User: The target is bacterial UDP-N-acetylglucosamine kinase, and the binder is a minibinder.

Target sequence: MSPNVYIVAGPNGAGKTTFAREFLPNYVKCLEFANADLIAEGISPFSPEQAAIRAGRLMIEQIHLLANRSSDFGFETTLAGKSYVRLLADLKSKDYRIYLYFL

Starting binder: GMESIFIDLKAIGIDFHVYAEDDPNKLLYKGVVAFLNAVLEGDDAPDFFTADQLEIIADLADELEEKLERGDVESAEALEKMVNERLAELQ

In silico complex, binder last:
Amino acid sequence: MSPNVYIVAGPNGAGKTTFAREFLPNYVKCLEFANADLIAEGISPFSPEQAAIRAGRLMIEQIHLLANRSSDFGFETTLAGKSYVRLLADLKSKDYRIYLYFL
Amino acid sequence: GMESIFIDLKAIGIDFHVYAEDDPNKLLYKGVVAFLNAVLEGDDAPDFFTADQLEIIADLADELEEKLERGDVESAEALEKMVNERLAELQ
Repeated sequence: MSPNVYIVAGPNGAGKTTFAREFLPNYVKCLEFANADLIAEGISPFSPEQAAIRAGRLMIEQIHLLANRSSDFGFETTLAGKSYVRLLADLKSKDYRIYLYFL
Repeated sequence: GMESIFIDLKAIGIDFHVYAEDDPNKLLYKGVVAFLNAVLEGDDAPDFFTADQLEIIADLADELEEKLERGDVESAEALEKMVNERLAELQ
């Protein structure tokens, strides 16, 4: 059975995190969610902007770990990433079904 | 109320969804344009596409954006067909 990835996309302020928190666990029963802002808060709770670059790299590593296990997961994006096509190609090579929810 | 529509972009392997209170076809066009522009602006695009293929993607994004500006937004089924046929040329 093919694993699923749920990409929540749209501009900043579109409500991506709010949508993901309701939709992923409740409608598609997906509990793995990669979010660079949340990672940055976890690393540097009082100054997350200082951890932004490291959080972005950790998010990508988390995505690859989940993909290597064929786990369902979601992530959010503004679609402004620099290596977007490679990520999607890697997921397709692992037989992922890609769902994109644009807000 | 919220309306939910989707299209299957088989040429690129993406099931593309929108949820909108108003005019979900317009939001769908915006989303597809945003996605195509993200591909064009990505540093990794030349690793996956030739210059001719990137021009196909750019022409499609421009065409869809022009339709948005004119208010010439068609059904999700029509968009699905157009995008899949145009992007099939990338293979």

Advisor: All structures and binding effects discussed here are computed predictions, not experimental measurements.

User: What happens on changing the binder's lysine 30 to glutamine?

Advisor: Little difference is expected, so the start remains the working design. Both side chains only graze the target's Phe102 from the first helix, suggesting that the positive charge matters little. The binder's Tyr19 gains a backbone hydrogen bond to the target's Phe102 and contact with its Leu103, without evident benefit.

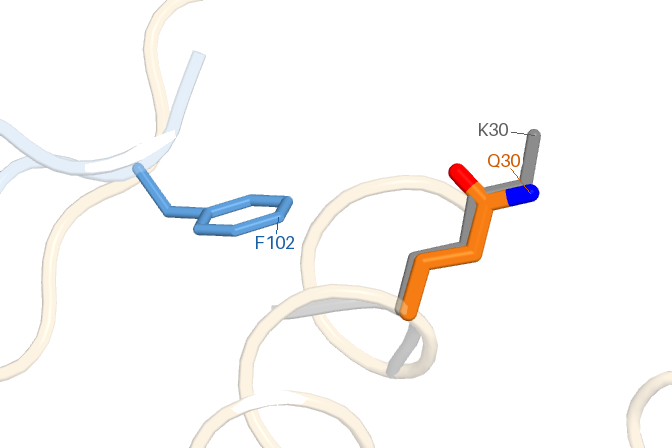
Lysine 30 to glutamine beside the target's Phe102, with the old side chain gray, the new one orange and target residues blue. Dashes in these pictures mark polar contacts in a single prediction; the text counts only contacts that most of the models share.

User: How about phenylalanine 16 to tyrosine?

Advisor: This is expected to hurt, and Phe16 stays. It sits on the binder's second strand, against the target's Leu100 and Phe102. Tyrosine keeps only Leu100, and the binder's Phe35 loses touch with that leucine. The added hydroxyl probably fits poorly among these nonpolar side chains.

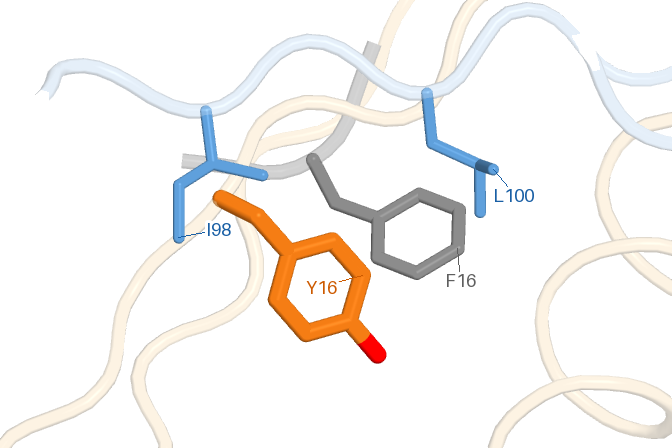
Phenylalanine 16 to tyrosine near the target's Ile98 and Leu100, with the old binder laid onto the new pose.

User: And aspartate 47 to methionine?

Advisor: The change is expected to hurt and is dropped. Asp47, in a binder loop, forms a salt bridge with the target's Arg86. Methionine merely brushes the arginine, and losing the charge pair is the likely cost.

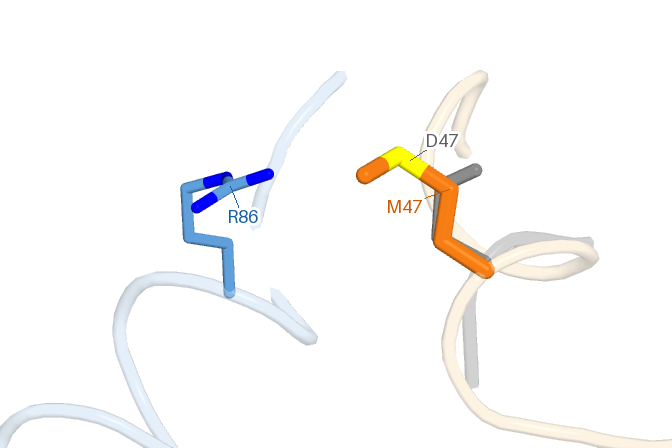
Aspartate 47 to methionine beside the target's Arg86.

User: What does phenylalanine 48 to arginine do?

Advisor: It is expected to hurt badly, so the working design stands. In the same loop, Phe48 rests against Val85, Arg86 and Ala89 on a target helix. The mutant has no reliable predicted placement, so its contacts are unknown. Plausibly, a positive charge suits neither the nonpolar patch nor the neighboring target arginine.

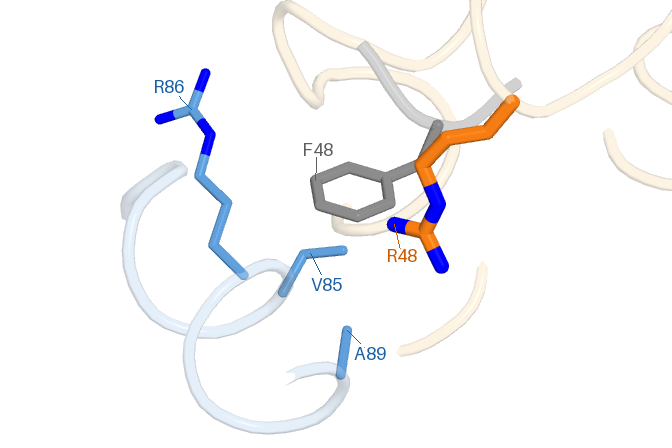
Phenylalanine 48 to arginine with the target's Val85, Arg86 and Ala89.

User: What about alanine 34 to glutamine?

Advisor: Glutamine is expected to hurt, and alanine is kept. Ala34, on the first helix, lies against the target's Phe102. Glutamine preserves that contact, reaches the target's Leu79 and hydrogen-bonds to the backbone of its Thr78. These gains don't explain the result, though burying a larger polar group may cost more than it returns.

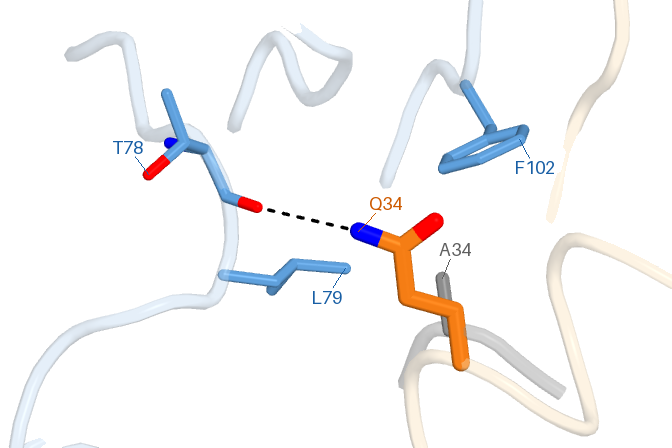
Alanine 34 to glutamine among the target's Thr78, Leu79 and Phe102.

User: Suppose we change aspartate 47 to asparagine?

Advisor: That is expected to hurt, so Asp47 remains. Asparagine has nearly the same shape but no charge, and the salt bridge to the target's Arg86 gives way to no lasting contact. Together with the methionine mutant, this points to the negative charge as what counts.

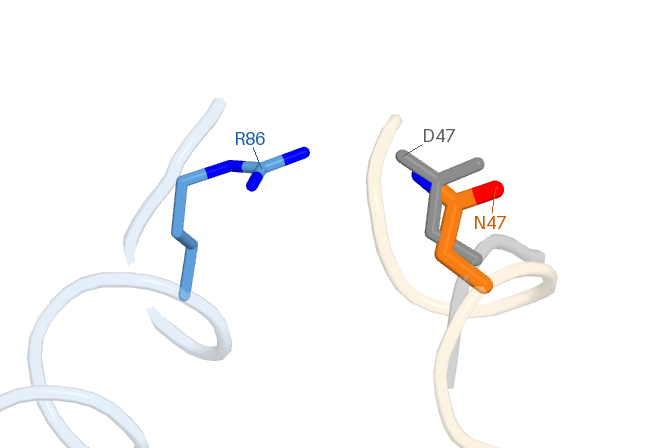
Aspartate 47 to asparagine near the target's Arg86.

User: How does phenylalanine 49 to isoleucine fare?

Advisor: It is expected to hurt severely and is discarded. Phe49 leans from the loop onto the target's Val85, whereas the mutant cannot be placed on the target with confidence. Isoleucine is also hydrophobic, so the ring's size or shape probably matters, perhaps in supporting the loop.

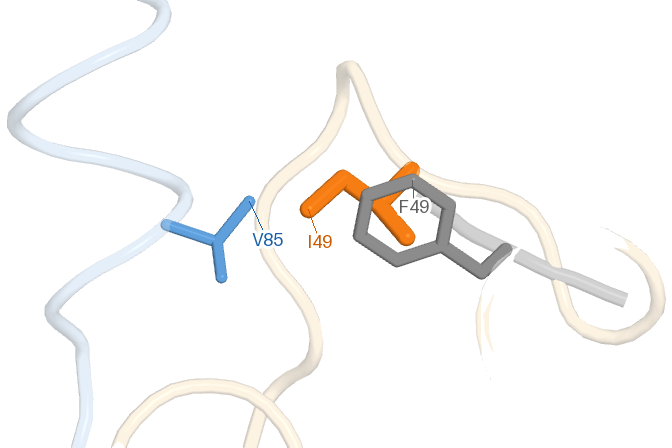
Phenylalanine 49 to isoleucine near the target's Val85, with the mutant laid onto the earlier design's pose.

User: And isoleucine 14 to phenylalanine?

Advisor: The expected effect is about neutral, and Ile14 stays. From the second strand it touches the target's Ile98, while phenylalanine also reaches Leu100. The binder's Ile12 picks up the target's Leu88 and Ala89, but the binder's Phe35 loses Leu100. The larger ring seems to redistribute the packing without improving it.

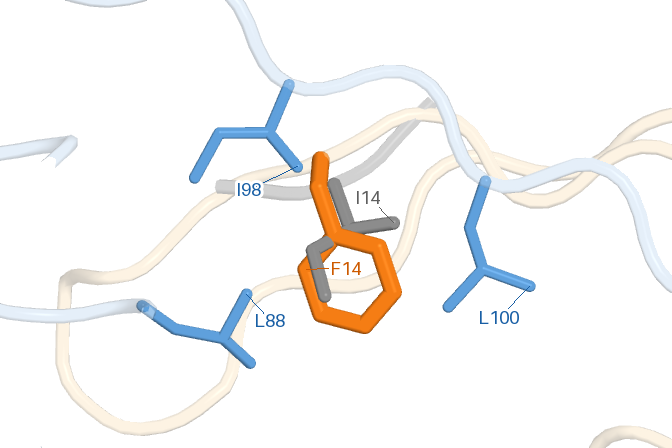
Isoleucine 14 to phenylalanine with the target's Leu88, Ile98 and Leu100.

User: What comes of glycine 42 to tyrosine?

Advisor: This one is expected to hurt a great deal, so glycine is retained. Gly42 sits in a loop, just skimming the target's Lys82, and no trustworthy arrangement emerges with tyrosine. There may be no room for a ring, or the loop may need backbone angles that glycine adopts most easily.

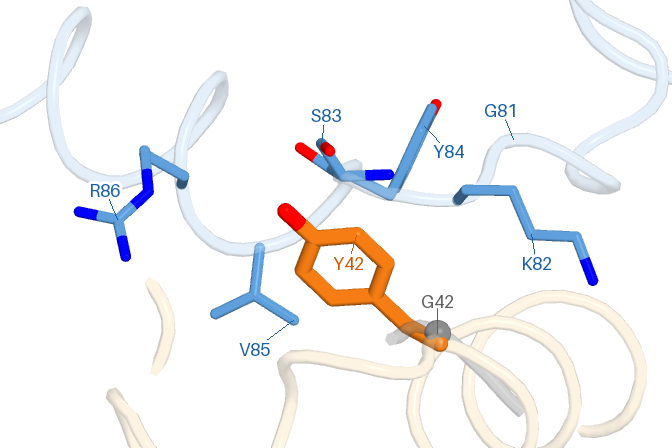
Glycine 42 to tyrosine beside the target's Gly81 through Arg86, with the mutant laid onto the earlier design's pose.

User: What about isoleucine 14 to glutamine?

Advisor: It is expected to hurt and is not adopted. Like phenylalanine, glutamine keeps the target's Ile98 and adds Leu100, and the binder's Ile12 gains contacts. However, the binder's Phe35 loses the target's Leu88 and Leu100, and the binder's Tyr19 loses the target's Phe19. Since phenylalanine is tolerated, this site likely prefers a nonpolar side chain.

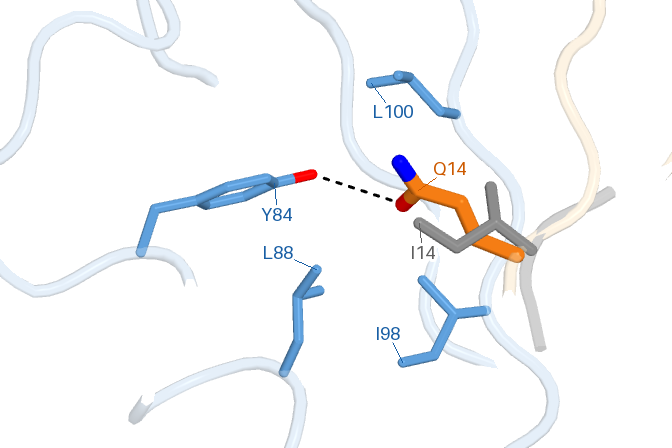
Isoleucine 14 to glutamine with the target's Tyr84, Leu88, Ile98 and Leu100.

User: And leucine 27 to valine?

Advisor: Valine is expected to hurt, leaving the working design unchanged. Leu27, on the first helix, spans the target's Phe102 and Leu103, but valine touches only Phe102. The shorter reach probably matters, as may valine's weaker preference for helices.

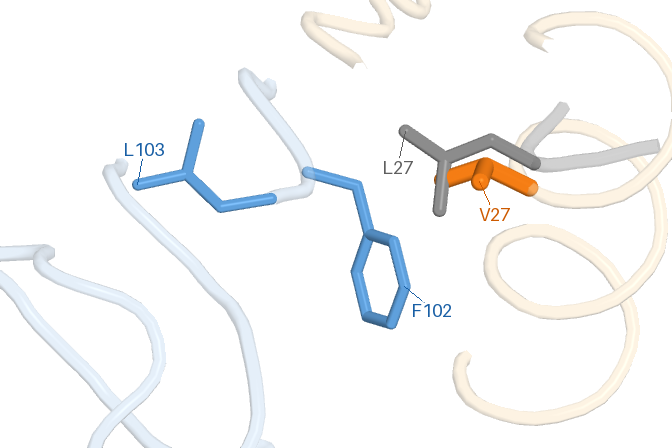
Leucine 27 to valine beside the target's Phe102 and Leu103.

User: What happens with the binder's leucine 79 to valine?

Advisor: This is expected to help, and the mutant becomes the working design. The position lies on the third helix, where neither side chain makes sustained contact with the target. The binder's Tyr19 gains a backbone hydrogen bond to the target's Phe102, but that also appears in mutants that bring no improvement, so the contacts don't explain the result.

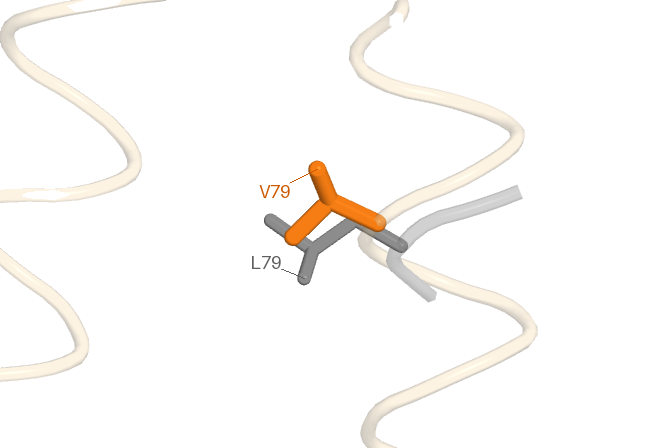
The binder's leucine 79 to valine, with no target residue close enough to be drawn.

User: How about aspartate 15 to glutamate?

Advisor: Glutamate is expected to help, so it joins Val79 in the working design. Both residues form backbone hydrogen bonds from the second strand to the target's Ile98 and Leu100, and both lie against its Tyr99. The unchanged contacts offer no explanation, although glutamate generally suits a strand better than aspartate and may steady the pairing.

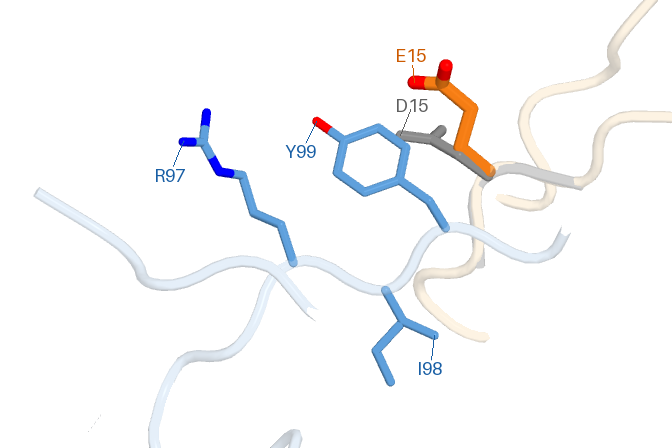
Aspartate 15 to glutamate alongside the target's Arg97, Ile98 and Tyr99.

User: What does phenylalanine 48 to lysine do?

Advisor: Lysine is expected to hurt, and Phe48 is kept. It still touches the target's Val85 and Arg86 but misses Ala89, and the binder's Asp43 loses a backbone hydrogen bond to the target's Lys82. The predicted penalty is milder than with arginine, but both suggest that a positive chain replaces this ring poorly.

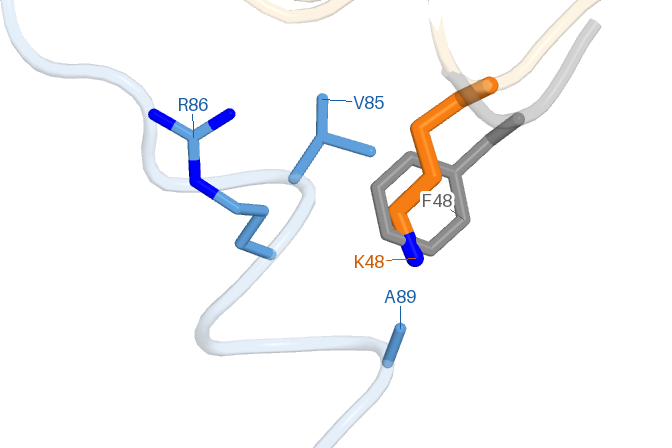
Phenylalanine 48 to lysine with the target's Val85, Arg86 and Ala89.

User: And alanine 11 to glycine?

Advisor: No real shift is expected, so Ala11 stays. This loop alanine has no persistent target contact, and glycine only grazes the target's Lys92. The binder's Ile12 gains contacts while its Tyr19 and Phe35 lose some, which may roughly cancel out.

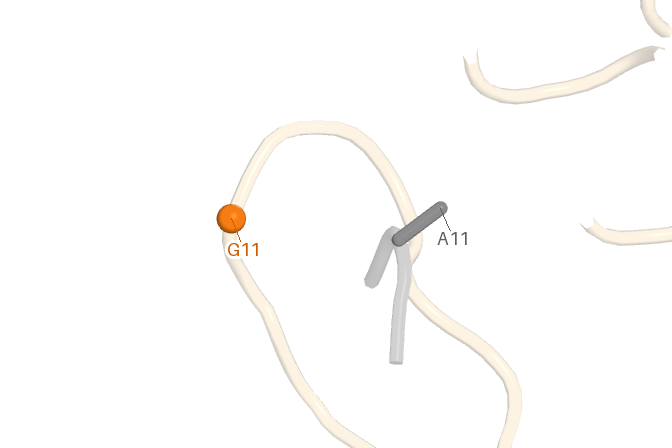
Alanine 11 to glycine, with the old binder laid onto the new pose and no target residue close enough to be drawn.

User: What about isoleucine 56 to valine?

Advisor: Binding is expected to stay about the same, and Ile56 remains. Neither residue engages the target from this spot on the second helix, and the fold apparently tolerates the trim.

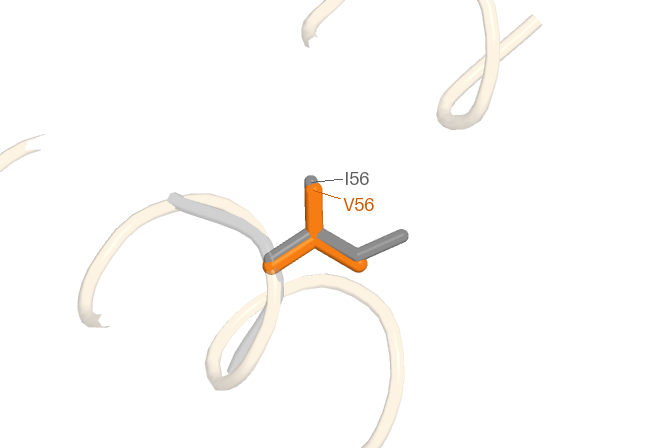
Isoleucine 56 to valine, with no target residue close enough to be drawn.

User: Which design is best overall?

Advisor: The one carrying leucine 79 to valine and aspartate 15 to glutamate. It is predicted to bind better than the start, with a confidently modelled interface.

Final binder: GMESIFIDLKAIGIEFHVYAEDDPNKLLYKGVVAFLNAVLEGDDAPDFFTADQLEIIADLADELEEKLERGDVESAEAVEKMVNERLAELQ

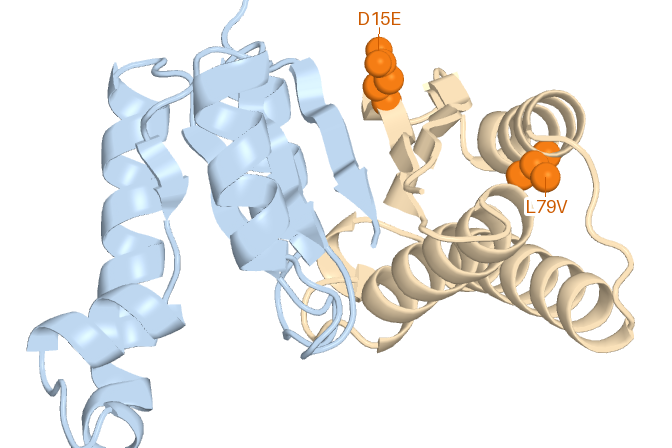
The whole final complex, with the target pale blue, the binder pale orange and side chains that differ from the start as orange spheres.

User: What does this target want from a binder?

Advisor: The predictions favor a binder strand that pairs with the target's Ile98 to Phe102, through backbone hydrogen bonds from Glu15, His17 and Tyr19. Nonpolar side chains surround this pairing in the binder: isoleucine or phenylalanine at 14, phenylalanine at 16, leucine at 27 and a small alanine at 34. The binder's Phe35, Ala38 and Val39 add packing, though no mutant tests them.

Against the target's helix at Val85 to Ala89, they favor a loop with glycine at 42, a negative charge at 47 for the target's Arg86, and aromatic rings at 48 and 49. Away from the interface, valine is preferred at binder position 79.

They argue against added polar groups at binder positions 14, 16 and 34, a shorter side chain at 27, bulk at 42, a neutral residue at 47, positive charge at 48 and replacing the ring at 49 with isoleucine.